Editing a nanobody against a phage tail assembly chaperone

The target is phage tail assembly chaperone protein, E, or 41 or 14: MAFRLSKTRTFTATVHVGEESFVATFRALPDAQLSEFDAPGAETQKSFLRRVIAGLDGLLDDQDLPLGFSRELLEDLLDYSDLRVAMLGAYHTGFYRAKAGN

The starting nanobody, numbered sequentially rather than by an antibody scheme, is: EVQLVESGGGLVQPGGSLRLSCAASGYDFSNNWMGWYRQAPGKGREFVAAISFAGFTTYADSVKGRFTISRDNSKNTVYLQMNSLRAEDTAVYYCAAYDNSGNRFDYWGQGTQVTVSS

Computed backbone of the complex, before any changes:
Amino acid sequence: MAFRLSKTRTFTATVHVGEESFVATFRALPDAQLSEFDAPGAETQKSFLRRVIAGLDGLLDDQDLPLGFSRELLEDLLDYSDLRVAMLGAYHTGFYRAKAGN
Amino acid sequence: EVQLVESGGGLVQPGGSLRLSCAASGYDFSNNWMGWYRQAPGKGREFVAAISFAGFTTYADSVKGRFTISRDNSKNTVYLQMNSLRAEDTAVYYCAAYDNSGNRFDYWGQGTQVTVSS
Repeated sequence: MAFRLSKTRTFTATVHVGEESFVATFRALPDAQLSEFDAPGAETQKSFLRRVIAGLDGLLDDQDLPLGFSRELLEDLLDYSDLRVAMLGAYHTGFYRAKAGN
Repeated sequence: EVQLVESGGGLVQPGGSLRLSCAASGYDFSNNWMGWYRQAPGKGREFVAAISFAGFTTYADSVKGRFTISRDNSKNTVYLQMNSLRAEDTAVYYCAAYDNSGNRFDYWGQGTQVTVSS
């Protein structure tokens, strides 16, 4: 089957936080869109993740009730540097995974 | 138009088993939790179990070890296997699904009656 270059490409990756995890759906950005994220610092990390995160799956609140994806949930996660780093790591690993999309 | 249709309810003796099904249509299952709530007469709706698209599960304490939630994404269907049923499990069971608006289930089925009686 031929490769279909769709207008919007997405992939999923597991985000690991200690012994816990959740799944993020990311938009794969072409290199041409990366220059606006060159500045160092937390705000650039947040801006990148806001652009690329299209979904979050498997999150629970502190009473073990499900949390659905929302802009508010994303902002809550982005306010923690360890969660930002985990999500950034999952994004980059997702491109280079030998079994990506399997 | 989103529709959630439950089936599988009925009358069963204590210690018995039932399997509920919830068929969804008009709903994008990807990236969404689906679950089950129940409501006994004169009480509010109570969370029972939920399953995410990726297969994460969560259960109310009152049903852990007795109930198992599962899903078949090829059929857009969620199941609740209920074992070791007790009289206090008697309720109308509602299938529920998230929309894009927040942290709560916004779509509900019409409900299916489960009655546990000797």

All structures and binding outcomes here are computed predictions, with no experiment behind them.

Does Asn32Ala raise, lower or preserve predicted binding? It lowers it. This CDR1 position only grazes the target's Asp57 with either side chain, and the binder's Thr58 gains a contact with target Pro66, so the contacts do not explain the loss. Asn32 stays.

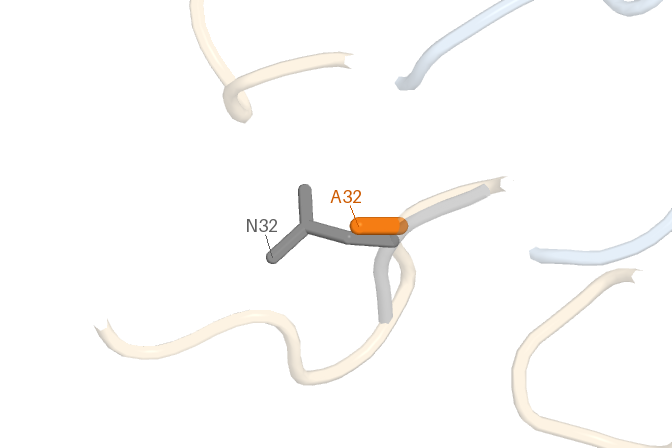
Asn32Ala has its old side chain in gray and its new one in orange, with no target residue (blue in other close-ups) near enough to draw. The close-ups each come from a single predicted structure, whose polar contacts are dashed; the description keeps to bonds found in a majority of the models.

Should we expect Ala50Phe to leave binding intact or change it? Expect a large change for the worse. Ala50, in CDR2, lies just within reach of the target's Pro66, and with phenylalanine the nanobody has no reliable placement on the target. There is probably too little room for a ring.

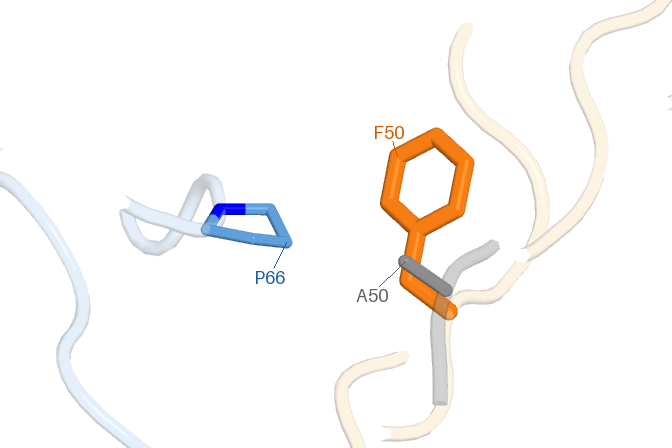
Ala50Phe is shown beside target Pro66.

What is the expected affinity change for the Ser52Arg mutant? A large decrease. The small hydroxyl of Ser52, in CDR2, hydrogen-bonds to the target's Asp57. Arginine could in principle pair with that acid, but no dependable complex emerges, which suggests that fit matters more here than complementary charge.

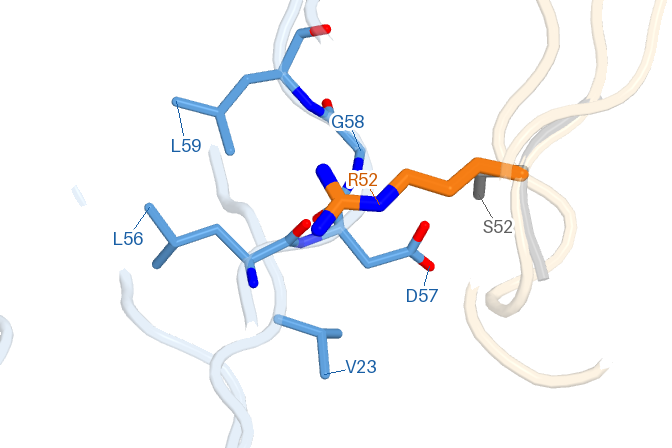
Ser52Arg is laid onto the earlier pose, near target Val23 and Leu56 through Leu59.

Is it true that Phe105Leu would impair recognition of the target? No, predicted recognition stays about steady. Phe105, in CDR3, rests against target Pro66, while leucine finds no lasting contact. Elsewhere, binder Trp33 gains a hydrogen bond to the backbone of target Leu59, and binder Phe56 loses touch with target Val23. The ring seems dispensable, but the edit is not adopted.

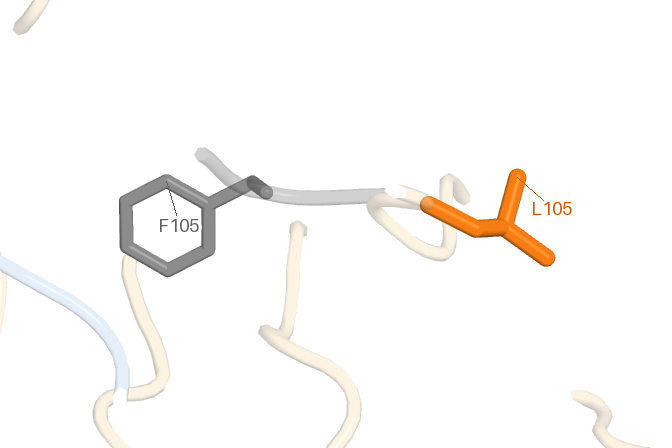
Phe105Leu is shown with the old binder laid onto the new pose and no target residue in range.

Is Asn31Ser predicted to strengthen, weaken or preserve binding? It roughly preserves it. Asn31, in CDR1, hydrogen-bonds to the target's Thr25, whereas the shorter serine merely brushes target Asp57. That bond appears to be worth little, perhaps because water can replace it. Asn31 is retained.

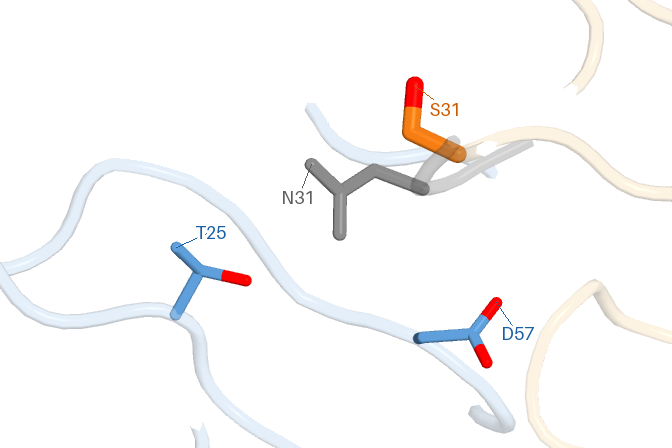
Asn31Ser appears with target Thr25 and Asp57.

Should we expect Asn103Glu to alter binding? It is predicted to leave it essentially intact. In CDR3, Asn103 lies against the target's Leu67. Glutamate holds no steady contact, and binder Phe56 again slips off target Val23. Neither contact looks essential, and the starting sequence remains the best design so far.

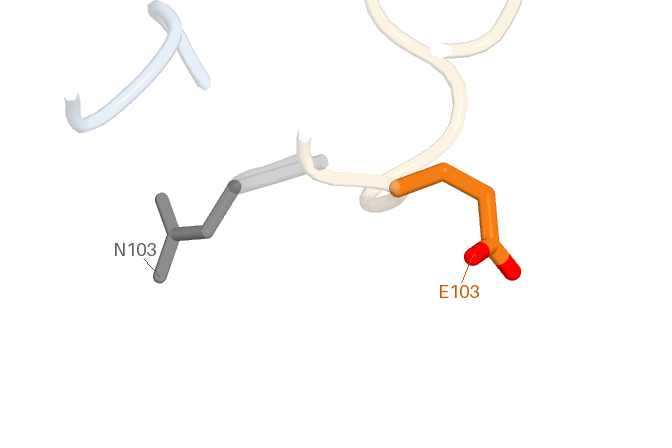
Asn103Glu is shown with the old binder laid onto the new pose and no target residue nearby.

How is affinity expected to change with Ala54Asp? It falls sharply. The backbone of Ala54, in CDR2, hydrogen-bonds to the target's Asp57, and the mutant cannot be placed with confidence. Repulsion between two neighboring carboxylates is a likely cause.

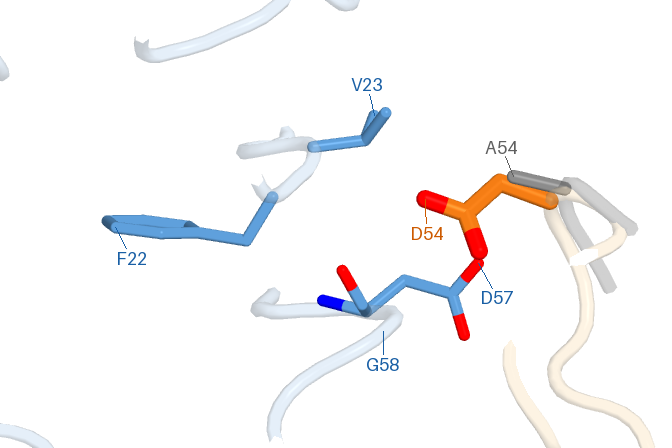
Ala54Asp is laid onto the earlier pose beside target Phe22, Val23, Asp57 and Gly58.

Would Ser52Asn impair recognition of the target? Yes, predicted recognition is badly impaired. Asparagine can donate hydrogen bonds, yet exchanging it for the serine bonded to target Asp57 leaves no convincing binding mode. Even a modest, uncharged enlargement seems too much here.

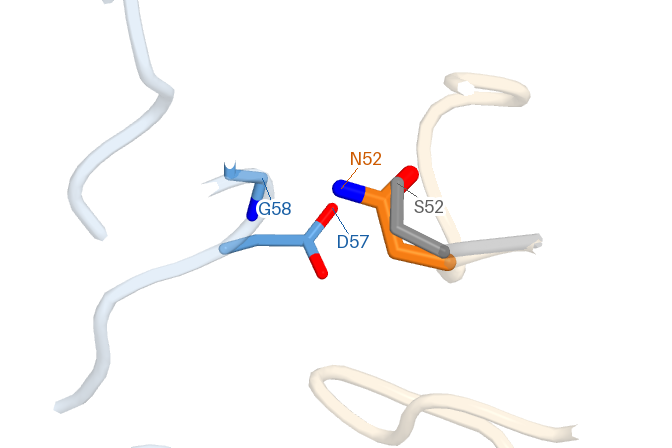
Ser52Asn is laid onto the earlier pose next to target Asp57 and Gly58.

Does Trp33Phe raise, lower or preserve modelled binding? It lowers it greatly. Trp33, in CDR1, covers the target's Gly58, Leu60 and Pro66 and hydrogen-bonds to the backbone of its Leu67. Phenylalanine is smaller and lacks the indole NH, and the mutant's position becomes uncertain. Lost surface, the lost bond or both could be responsible.

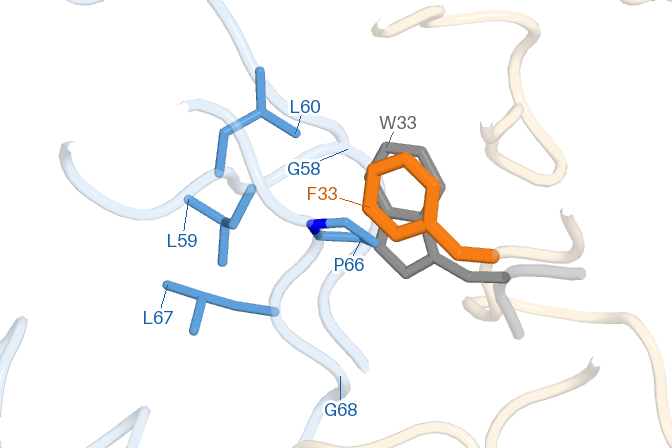
Trp33Phe faces target Gly58 through Leu60 and Pro66 through Gly68.

Should we expect Asn32Arg to change binding or leave it intact? Expect it to stay about the same. Like asparagine, arginine scarcely reaches the target's Asp57, so no firm salt bridge appears. Binder Thr58 picks up target Pro66, while binder Phe56 gives up target Val23. The contacts do not show why arginine is tolerated better than alanine, and the edit is set aside.

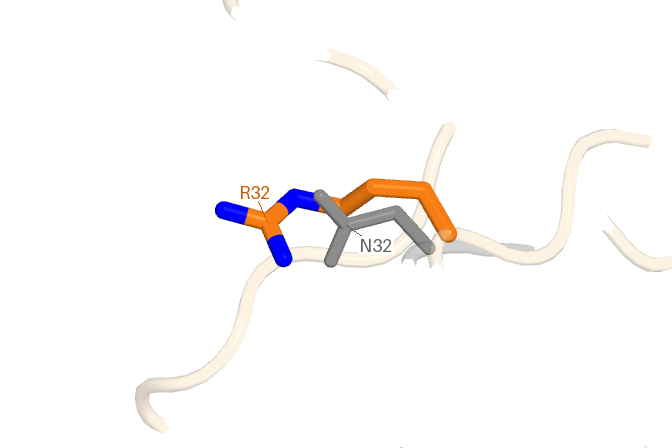
Asn32Arg is shown with no target residue close enough to draw.

What affinity change is expected for Tyr98Phe? An increase. In CDR3, Tyr98 lies along the target's Pro66, Leu67 and Gly68 and hydrogen-bonds to that proline's backbone. Phenylalanine keeps the packing without the bond, so the hydroxyl may not repay the cost of shedding its water. Binder Thr58 also gains contact with target Pro66, though it does so without benefit in both Asn32 mutants. This mutant becomes the best design so far, and Phe98 is carried forward.

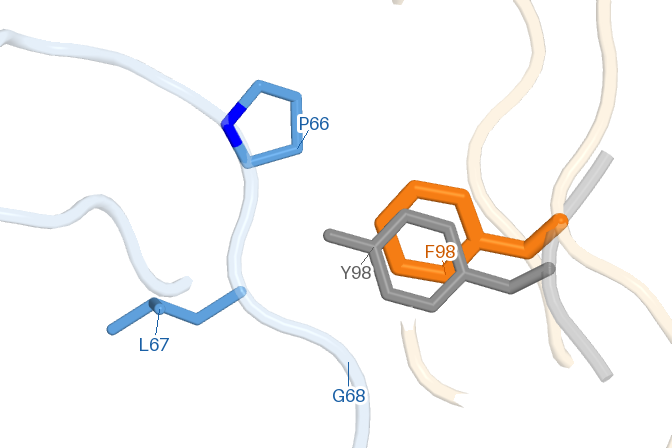
Tyr98Phe lies alongside target Pro66, Leu67 and Gly68.

Is it true that Phe56Ile would impair recognition? Yes, predicted recognition falls below that of the best design so far. The ring of Phe56, in CDR2, spans the target's strand residues Ser21, Phe22 and Val23 as well as its loop residue Gly58. Isoleucine keeps only Gly58, suggesting that this site needs a broad, flat side chain as well as a hydrophobic one.

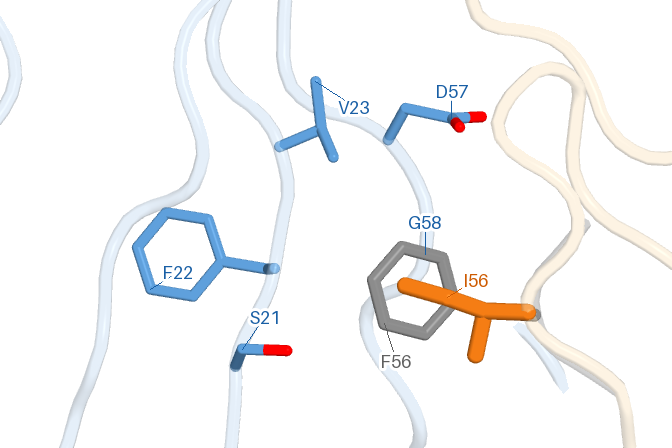
Phe56Ile is shown with target Ser21 through Val23, Asp57 and Gly58.

Does Thr58Ile strengthen, weaken or preserve predicted binding? It weakens it severely. Thr58, in CDR2, nestles against the target's Leu60 and Pro66 and hydrogen-bonds to the backbone of its Asp64. Isoleucine is similarly branched but larger and without a hydroxyl, and it yields no trustworthy complex. The site probably needs a compact hydrogen-bonding group.

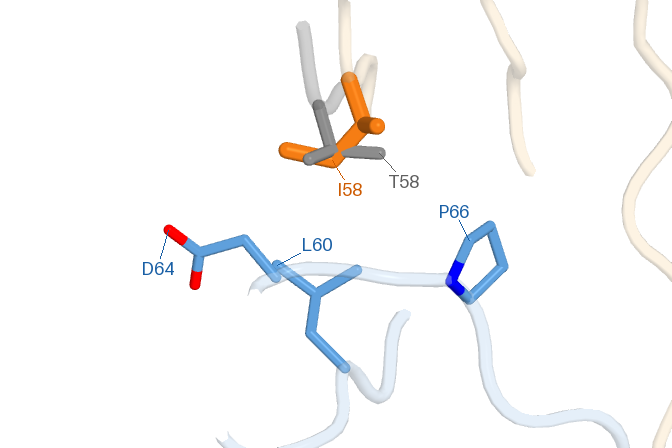
Thr58Ile sits among target Leu60, Asp64 and Pro66.

Should we expect Thr58Asp to leave binding intact or change it? Expect it to become far worse. Threonine's packing and backbone bond again give way to an unresolved binding mode, so polarity alone seems insufficient. Charged aspartate cannot donate a hydrogen bond, lacks the methyl group and may be repelled by target Asp64.

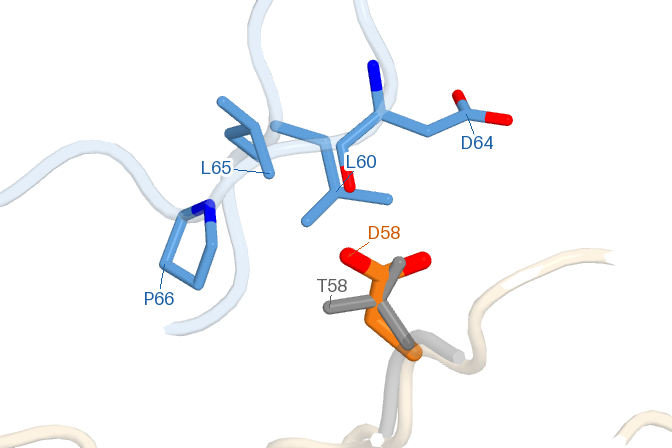
Thr58Asp appears with target Leu60, Asp64, Leu65 and Pro66.

What is the expected affinity change for Ser52Lys? A steep decrease. Lysine offers target Asp57 a positive charge in place of serine's hydrogen bond, but the nanobody finds no reliable seat. Arginine, asparagine and lysine are all larger than serine, making crowding the simplest shared explanation.

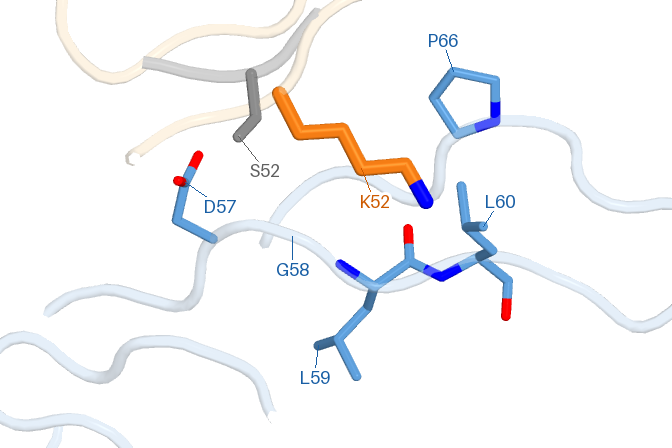
Ser52Lys is laid onto the earlier pose, near target Asp57 through Leu60 and Pro66.

Would Phe98Asp impair recognition of the target? Yes, modelled recognition suffers. The binder's ring covers target Pro66, Leu67 and Gly68, whereas aspartate only skims Gly68. A short, charged side chain appears ill suited to this largely nonpolar loop, and Phe98 stays.

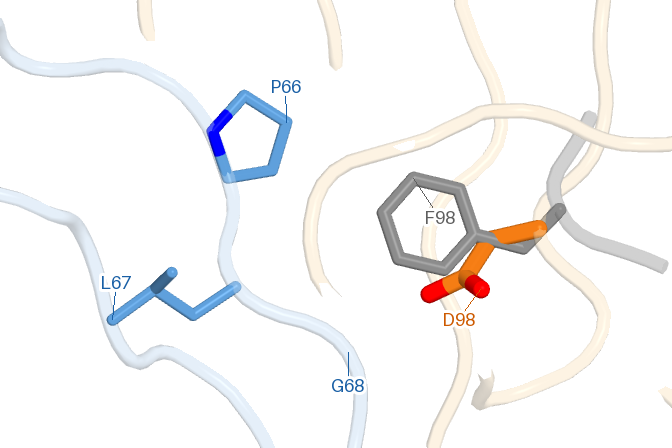
Phe98Asp is shown against target Pro66, Leu67 and Gly68.

Does Ala54Phe raise, lower or preserve predicted binding? It raises it. In the best design so far, Ala54 touches target Val23 and bonds through its backbone to target Asp57. Phenylalanine keeps both interactions and adds packing against the target's Thr12 and Asp57. There seems to be room here for a ring that buries more strand surface without aspartate's charge. The edit is kept.

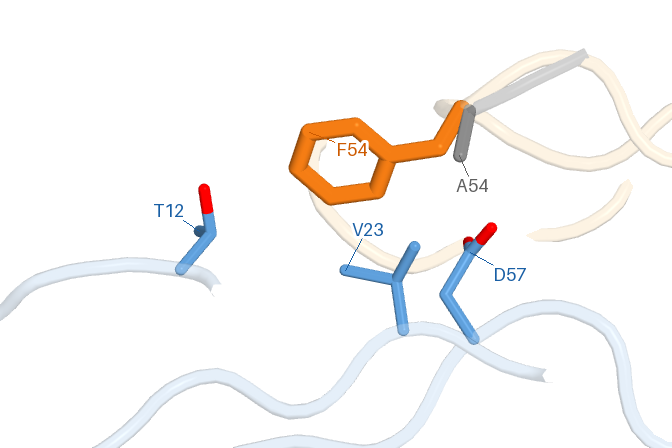
Ala54Phe is shown with target Thr12, Val23 and Asp57.

The best design overall is Tyr98Phe+Ala54Phe. It is predicted to bind far better than the starting nanobody, although confidence in its modelled interface is only moderate. Its sequence is: EVQLVESGGGLVQPGGSLRLSCAASGYDFSNNWMGWYRQAPGKGREFVAAISFFGFTTYADSVKGRFTISRDNSKNTVYLQMNSLRAEDTAVYYCAAFDNSGNRFDYWGQGTQVTVSS

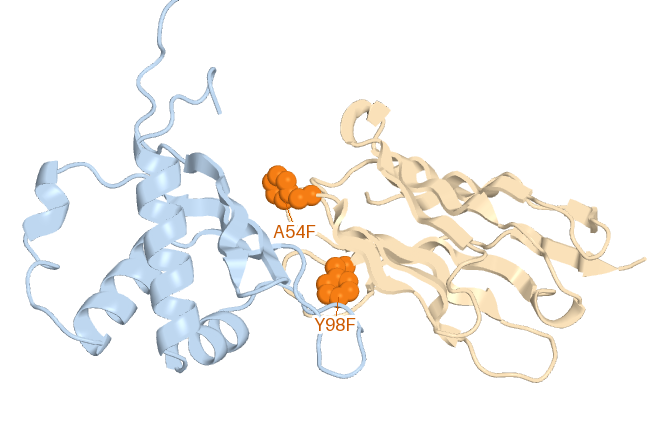
The final complex has the target in pale blue, the binder in pale orange and the side chains from Tyr98Phe+Ala54Phe as orange spheres.

Against this target, the predictions favor aromatic packing around small, closely fitted hydrogen-bonding residues. On the strands, binder Phe54 covers target Thr12, Val23 and Asp57, and binder Phe56 covers target Ser21 through Val23. On the target's loop around Pro66, the favored binder residues are tryptophan at 33, threonine at 58 and phenylalanine at 98. Framework Phe47 also lies against that loop but is untested. Target Asp57 is best met by the binder's Ser52, together with the backbone at 53 and 54.

Binder positions 31, 103 and 105 tolerate the replacements tried, while 32 accepts arginine but fares worse with alanine. The predictions argue against a ring at 50, larger side chains at 52, a smaller ring at 33, isoleucine at 56 or 58, and aspartate at 54, 58 or 98.